Engineer: The target is a Streptomyces peptidase inhibitor, and the site is mostly beta strand, with nonpolar side chains lying beside glutamates. How does a minibinder cover the greasy parts while satisfying the charges and backbone groups around them?

The target sequence is: MRTRAAIGAAAAAAFATVLVNAPGAAAEADPPGCGKEYFCAYSGENQTGQLVLKTKGNWSGSVAFRSAFNNGVRFPGADHVNVTYTVEGGTETACLHYNPGPGAYKANAVPGTRVVKVVWRGEC

The 80-residue starting binder is: QLSEEELEELAKEAVRLARKNPIDLAMEYTLEDDNGNLVNVRVFPLYMTDANGRRRVQYYVKVGSKAFTFEYGEDDDDDQ

Here is the predicted structure of the unmutated complex.
């Protein structure tokens, strides 16, 4: 009497891979002269006018600006930016997320505002 | 002479006015203290924007020789 081999059915586990491409997840197009990994500032609102600051690293100085854009990419610990600015003799710091967020990654400042320090950091 | 607490309350009032009519310029308000004296308050916004057009704002506010900072997000505007 021969022993019969049972043929086991191989169950292919089909997992629905959830791709990280949800609506609104795409990066905003690079602003004029501001490639990936740069923080940039401009003389006009909404990244218009002249590019007045462009840096991939920490920076100190004093430059008049009307808009800023963190075109950083996801890199935990060094993808958000503390922007220190002066206005009417006071000094303040704001934090910008990398493009496209989910946090705010671009800013407009009133006339008379100057960026004086840029420091790359982790999450705001 | 006003206390820092009294100056901060005037700064908060100026920010409430600025938030009702937000503009991309420095704003100046003349407010009245508890004694009827007029106090000048200057407000300097910085607007920060996300991918959905939602805004956060940081207000730098000068009142006399003091300055104050307030920050608001999109969800802070929900009034009844």
């Amino acid at each position: 009497m021969r022993t019969r081999a049972a043929i086991g059915a191989a169950a292919a586990a089909a997992f629905a891979t959830v791709l990280v491409n949800a609506p609104g997840a795409a990066a905003e197009a690079d602003p004029p002269g501001c490639g990936k990994e740069y923080f940039c500032a401009y003389s006009g609102e909404n990244q218009t006018g002249q590019l007045v600051l462009k840096t991939k690293g920490n920076w100190s100085g004093s430059v008049a600006f009307r808009s800023a854009f963190n075109n950083g990419v996801r890199f935990p610990g060094a993808d958000h930016v503390n922007v220190t600015y002066t206005v009417e003799g006071g000094t303040e710091t704001a934090c910008l997320h990398y493009n496209p967020g989910p946090g705010a990654y671009k800013a407009n400042a009133v006339p008379g505002t100057r960026v004086v320090k840029v420091v790359w950091r982790g999450e705001c | 002479q006003l206390s820092e607490e009294e100056l901060e309350e005037l700064a908060k009032e100026a920010v409430r006015l600025a938030r009702k009519n937000p503009i991309d310029l420095a704003m100046e308000y003349t407010l009245e203290d508890d004694n009827g004296n007029l106090v000048n308050v200057r407000v300097f916004p910085l607007y920060m924007t996300d991918a959905n057009g939602r805004r956060r704002v940081q207000y730098y506010v000068k009142v006399g020789s003091k300055a104050f900072t307030f920050e608001y997000g999109e969800d802070d505007d929900d009034d009844q």

Analyst: It starts by pairing its second strand with the target's backbone, while neighboring strands and loops supply further side chains. Every structure and binding effect here comes from a model, with nothing measured in the lab.

Engineer: Take Gln58Arg with Thr69Ser, in the binder's third and fourth strands. Gln58 hydrogen-bonds to the target's Tyr85 and Thr93 backbone, and Thr69 touches and hydrogen-bonds to its Glu92. What happens?

Analyst: Predicted binding is stronger, so this mutant becomes the incumbent. Arg58 forms a salt bridge with target Glu92, and Ser69 keeps the hydrogen bond. Charge pairing plausibly helps, though neither mutation is isolated.

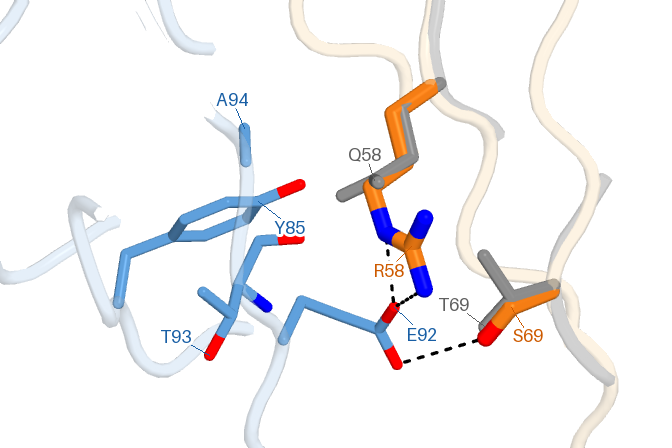
Gln58Arg and Thr69Ser near target Tyr85, Glu92 and Thr93, with old side chains gray, new ones orange and target residues blue. Each close-up shows one of several predicted models, with close polar atoms joined by dashes; only those that persist from model to model count as bonds in the text.

Engineer: What about Thr49Trp with Ala51Met? Thr49 pairs with the backbone of target Tyr105 and Lys106, and Ala51, in a loop, rests on target Pro100 and Tyr105.

Analyst: The pair is predicted to be highly damaging, and no reliable pose emerges. This end of the strand may lack room for such bulk.

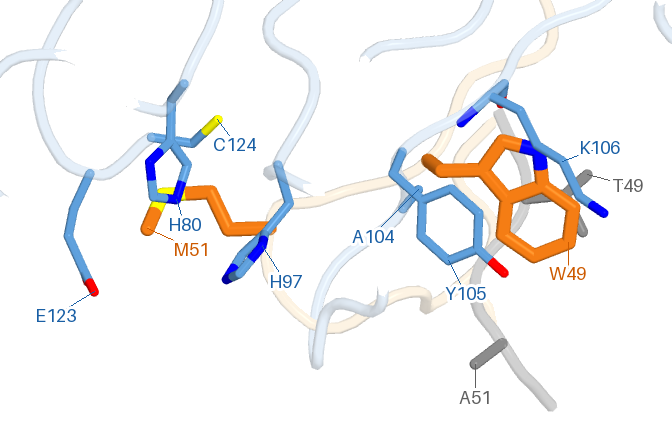
Thr49Trp and Ala51Met overlaid on the earlier pose, near target Tyr105 and Lys106.

Engineer: And Asp24Leu with Leu25Gln, in a binder loop? Asp24 sits near the target's Glu45, and Leu25 lies against its Pro111.

Analyst: These are predicted to be beneficial, and join Arg58 and Ser69 in the incumbent. Leu24 settles against target Asn108, Ala109 and Val110, while Gln25 only grazes Val110. Trading charge repulsion for nonpolar contact is the likely gain.

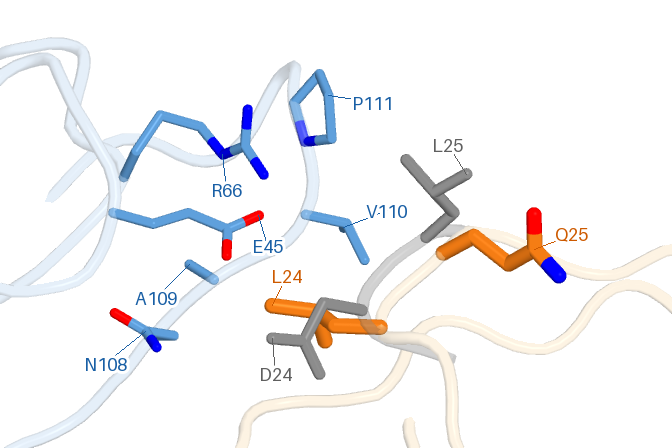
Asp24Leu and Leu25Gln near target Glu45, Asn108, Ala109, Val110 and Pro111.

Engineer: How does Ala26Tyr with Pro45Tyr fare? Loop residue Ala26 brushes the target's Val110, and Pro45, in the second strand, presses against it.

Analyst: Predicted binding is much weaker. Tyr45 gains a backbone hydrogen bond to target Val110 and contact with Ala109, while Tyr26 stays peripheral. However, the pose shifts and Leu24 loses its packing, which probably outweighs those gains.

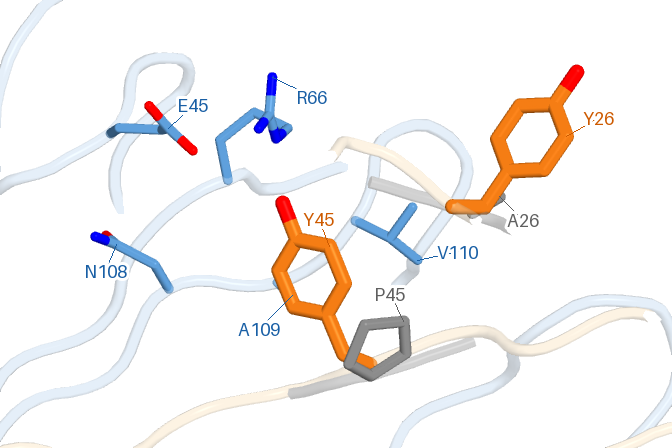
Pro45Tyr and Ala26Tyr near target Asn108, Ala109 and Val110.

Engineer: Consider Leu24Ala with Leu46Glu. Leu24 covers target Asn108 through Val110, and Leu46, in the second strand, contacts target Tyr85, Ala107 and Ala109.

Analyst: The combination is predicted to be severely deleterious, with no dependable placement. Alanine offers less surface, and glutamate would bury a charge in a nonpolar patch. Either could be responsible.

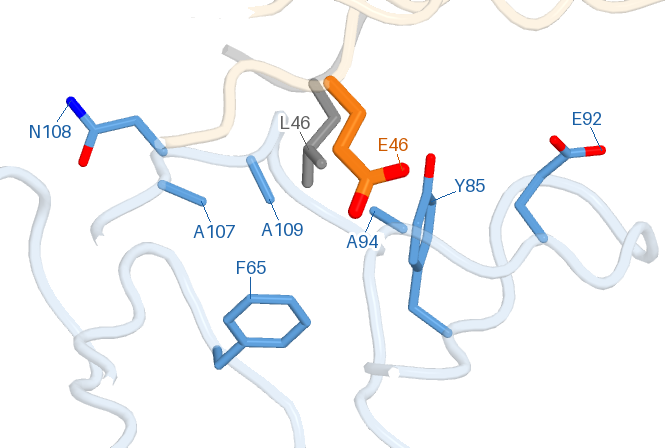
Leu46Glu overlaid on the earlier pose, near target Tyr85, Ala107 and Ala109.

Engineer: What of Gln25Met with Phe44Ala? Gln25 skims the target's Val110, while Phe44, in the second strand, lies across its Val87, Glu88 and Val110.

Analyst: Predicted binding is far weaker, and the pose is uncertain. Removing the ring likely leaves both valines poorly covered, although Met25 may contribute.

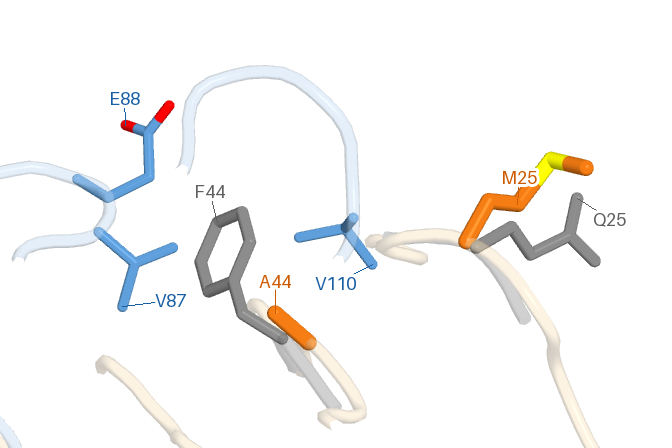
Gln25Met and Phe44Ala overlaid on the earlier pose, near target Val87, Glu88 and Val110.

Engineer: Suppose Gln25Met comes with Lys62Arg instead. Lys62, in the third strand, hydrogen-bonds to the backbone of target Glu88.

Analyst: That is predicted to be very damaging. Met25 remains marginal, Arg62 loses the hydrogen bond, and the binder shifts. Arginine's broader tip may fit poorly, but Met25 appears in both of these mutants and cannot be cleared.

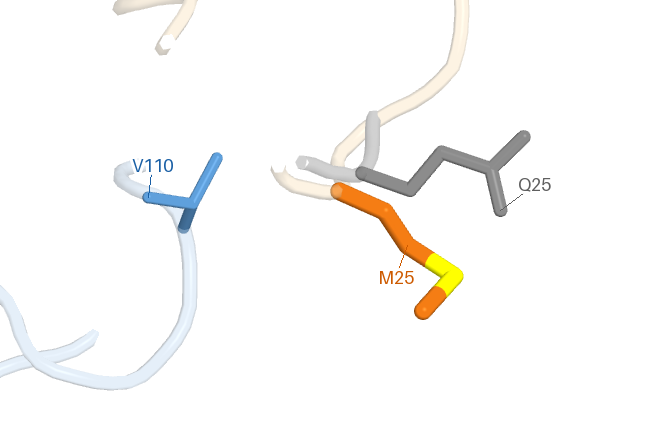
Gln25Met beside target Val110.

Engineer: And Gln25Asn with Arg42Met? Gln25 has just that glancing contact, whereas Arg42, in the second strand, forms a salt bridge with target Glu88.

Analyst: Predicted binding is weaker. Asn25 reaches the target's Pro111, but Met42 finds no lasting partner. The missing salt bridge is the likelier cost.

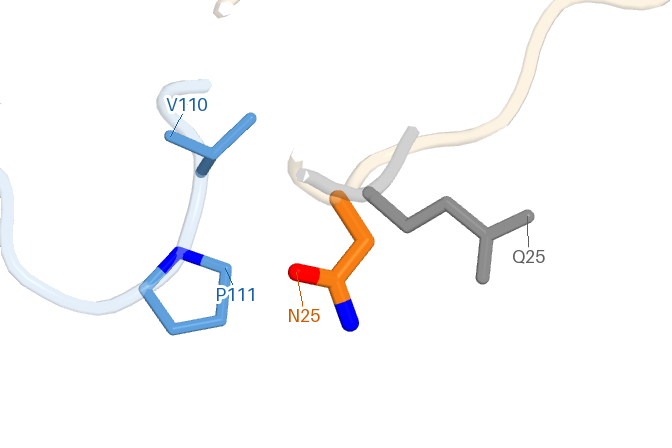
Gln25Asn near target Val110 and Pro111.

Engineer: Take Phe44Met with Arg58His. Phe44 covers the target's Val87, Glu88 and Val110, and Arg58 engages its Glu92 and Thr93 backbone.

Analyst: The result is predicted to be neutral, so the incumbent stays. Met44 covers the same residues, and His58 touches and hydrogen-bonds to target Glu92. Apparently neither an aromatic ring at 44 nor a salt bridge at 58 is essential.

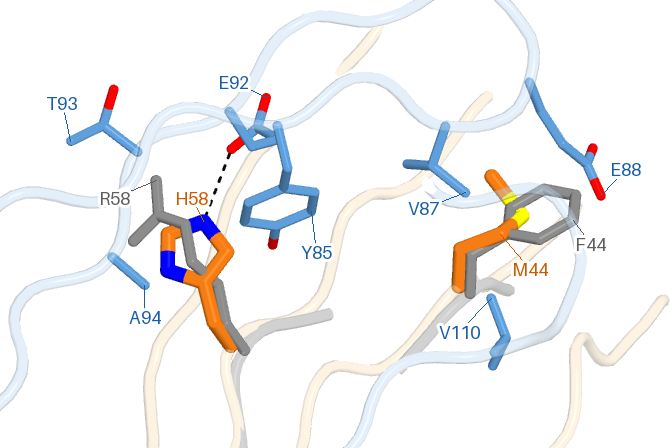
Phe44Met and Arg58His near target Val87, Glu88, Glu92 and Val110.

Engineer: What about Leu46Pro with Asp50Arg? Leu46 sits on target Tyr85, Ala107 and Ala109, and Asp50, further along the strand, lightly touches target Pro102 through Lys106.

Analyst: Predicted binding is much weaker, without a trustworthy pose. Proline lacks a backbone NH and tends to distort strands, which could disturb the pairing. The charge reversal's share is unknown.

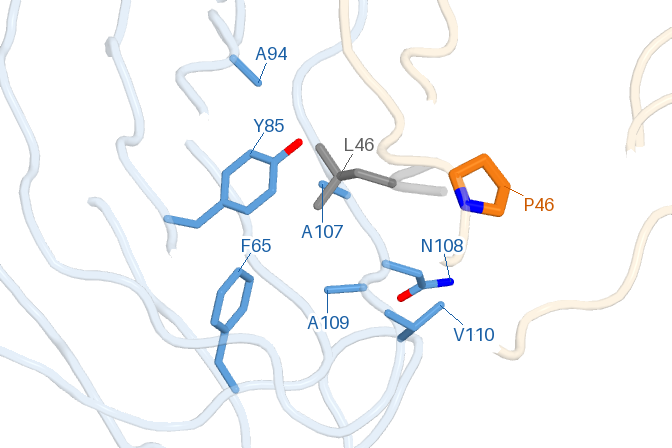
Leu46Pro overlaid on the earlier pose, near target Tyr85, Ala107 and Ala109.

Engineer: How about Tyr47Phe with Arg58Lys? Tyr47 pairs with the backbone of target Asn108, and Arg58 holds the salt bridge to target Glu92.

Analyst: Both together are predicted to be tolerated, with about the same binding, and the incumbent stands. Phe47 keeps the backbone bond, which needs no hydroxyl. Lys58 preserves the salt bridge and the bond to target Thr93.

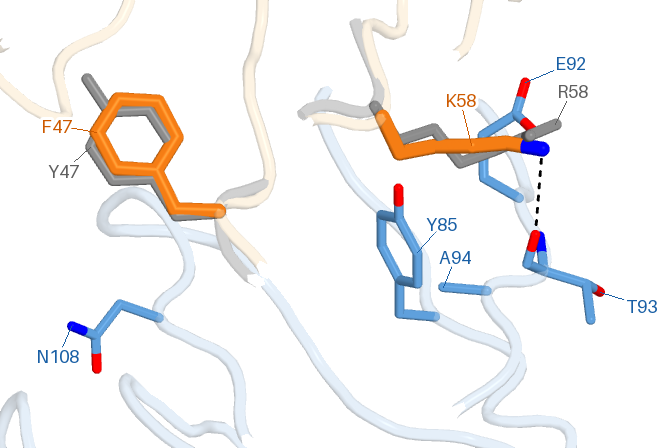
Arg58Lys and Tyr47Phe near target Glu92, Thr93 and Asn108.

Engineer: Consider Leu46Gly with Ser69Val. Leu46 fills the patch by target Tyr85, and Ser69 hydrogen-bonds to target Glu92.

Analyst: This mutant is predicted to be strongly deleterious, and its placement is unresolved. Glycine would empty the patch and loosen the strand, while valine's side chain cannot donate a hydrogen bond.

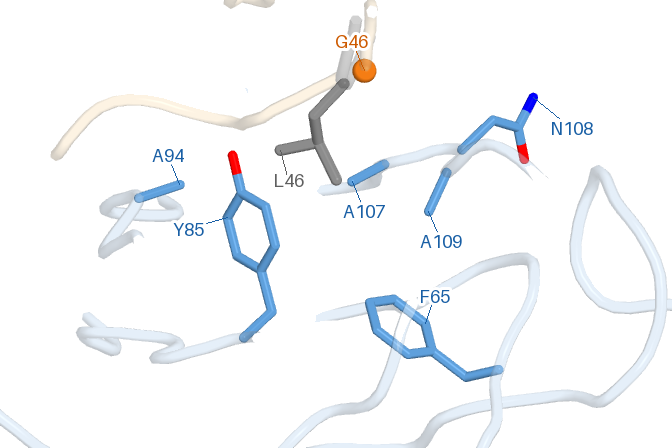
Leu46Gly overlaid on the earlier pose, near target Tyr85, Ala107 and Ala109.

Engineer: And Leu24Met with Pro45Arg? Both original residues lean on the target's Val110, with Leu24 also reaching its Asn108 and Ala109.

Analyst: Predicted binding falls sharply, and no convincing complex forms. Methionine is a mild substitution, so suspicion falls on Arg45. As with tyrosine there, a large side chain may crowd the binder's neighboring loop.

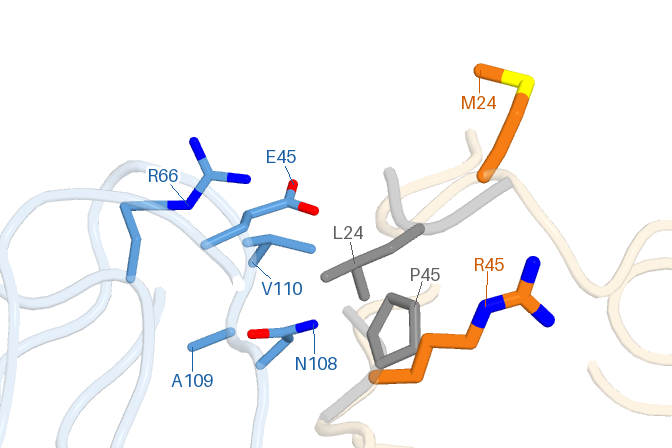
Leu24Met and Pro45Arg overlaid on the earlier pose, near target Asn108, Ala109 and Val110.

Engineer: What happens with Leu46Phe and Lys62Asn? Leu46 contacts target Tyr85, Ala107 and Ala109, and Lys62 bonds to the target's Glu88 backbone.

Analyst: Predicted binding is weaker. Phe46 keeps those contacts and adds target Phe65 and Ala94, but Asn62 has no stable partner. The ring seems to fit, so asparagine's short reach may be the cost.

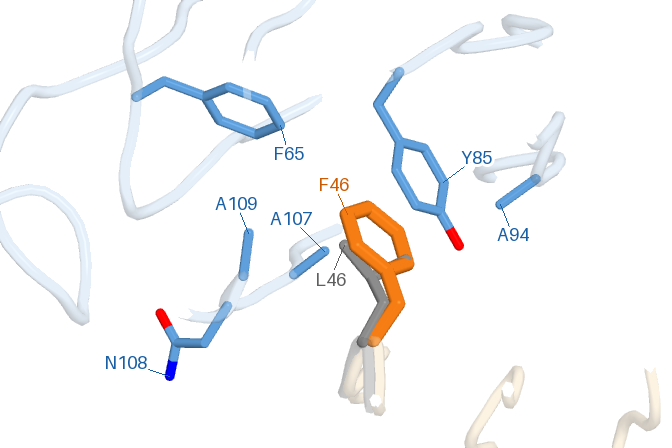
Leu46Phe near target Phe65, Tyr85, Ala94, Ala107 and Ala109.

Engineer: Take Leu24Asn with Ser69Lys. Leu24 lies along target Asn108 through Val110, and Ser69 donates its hydrogen bond to target Glu92.

Analyst: They are predicted to be highly damaging. Yet Asn24 hydrogen-bonds to the target's Glu45 and Ala109 backbone and still touches Val110, while Lys69 forms a salt bridge with its Glu92. The contacts hardly explain this, though the new polar bonds may not repay the loss of leucine's packing.

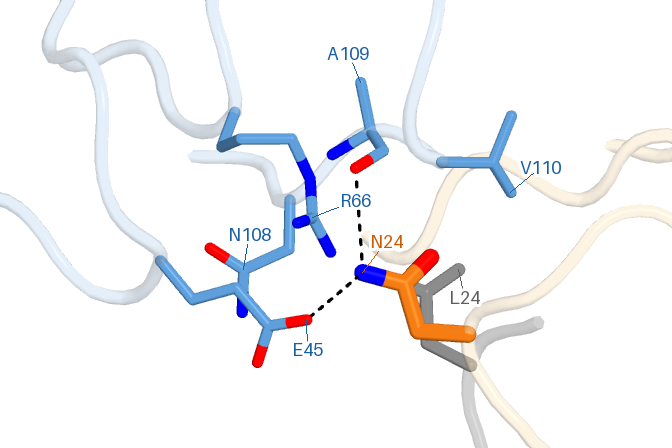
Leu24Asn near target Glu45, Ala109 and Val110.

Engineer: What of Ala51Glu with Gly64Leu, both in loops? Ala51 nestles against target Pro100 and Tyr105, and Gly64 has no persistent target contact.

Analyst: Predicted binding is far weaker, with no credible pose. Glutamate may be too large, as methionine may be at 51, or the binder's loop may need glycine's flexibility at 64.

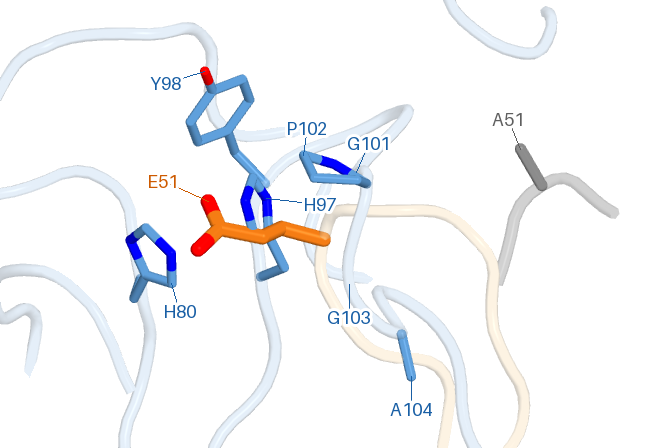
Ala51Glu overlaid on the earlier pose, near target Gly101, Pro102 and Gly103.

Engineer: And Met48Phe with Thr49His? Met48, in the second strand, touches the target's Leu96, and Thr49 pairs with its Tyr105 and Lys106.

Analyst: The pair is predicted to be markedly deleterious. His49 keeps the backbone bonds, and Phe48 adds target Ala94, Ala104 and Ala107. But Leu46 loses target Ala107 and Ala51 loses target Tyr105, so the extra bulk may unseat its neighbors.

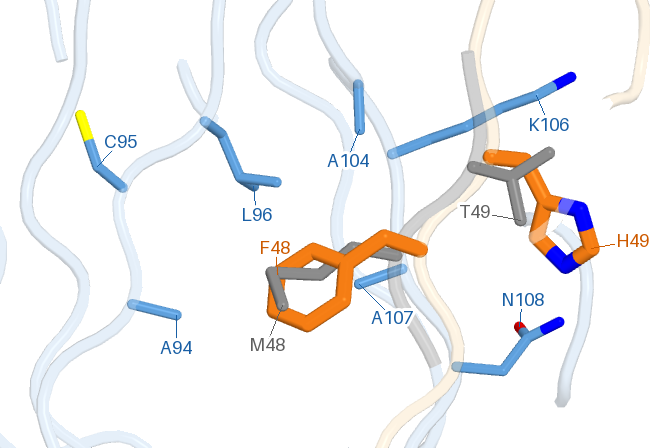
Met48Phe and Thr49His near target Ala94, Leu96, Lys106 and Ala107.

Engineer: Which design comes out best overall?

Analyst: The incumbent carrying Asp24Leu, Leu25Gln, Gln58Arg and Thr69Ser. Its predicted binding is much stronger than the starting binder's, and its interface is modelled with confidence.

Its sequence is: QLSEEELEELAKEAVRLARKNPILQAMEYTLEDDNGNLVNVRVFPLYMTDANGRRRVRYYVKVGSKAFSFEYGEDDDDDQ

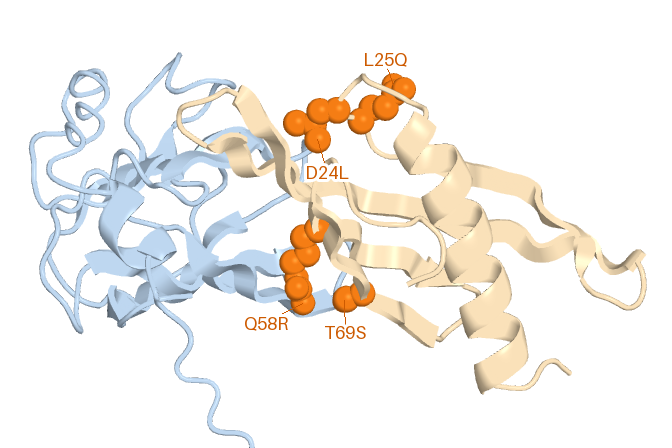
The final complex, with the target pale blue, the binder pale orange and side chains that differ from the start as orange spheres.

Engineer: So what does this target want from a binder?

Analyst: The predictions favor an undistorted strand that pairs through binder positions 47 and 49 with target Asn108, Tyr105 and Lys106. They favor substantial nonpolar side chains around it: leucine at 24 beside target Val110, phenylalanine or methionine at 44 over Val87, leucine at 46 against Tyr85, and methionine at 48 on Leu96. Binder Tyr60, never varied, also covers target Val87.

For the target's glutamates, they favor binder Arg42 and Lys62 at Glu88, and at Glu92 a donor such as arginine, lysine or histidine at 58, alongside Ser69.

They disfavor an acid near target Glu45, added bulk at binder positions 45, 48, 49 and 51, and charge, proline or glycine at 46. Because the mutations come in pairs, these single-position preferences remain inferences. Extra contacts are also best avoided when they displace existing ones, since such mutants repeatedly have weaker predicted binding.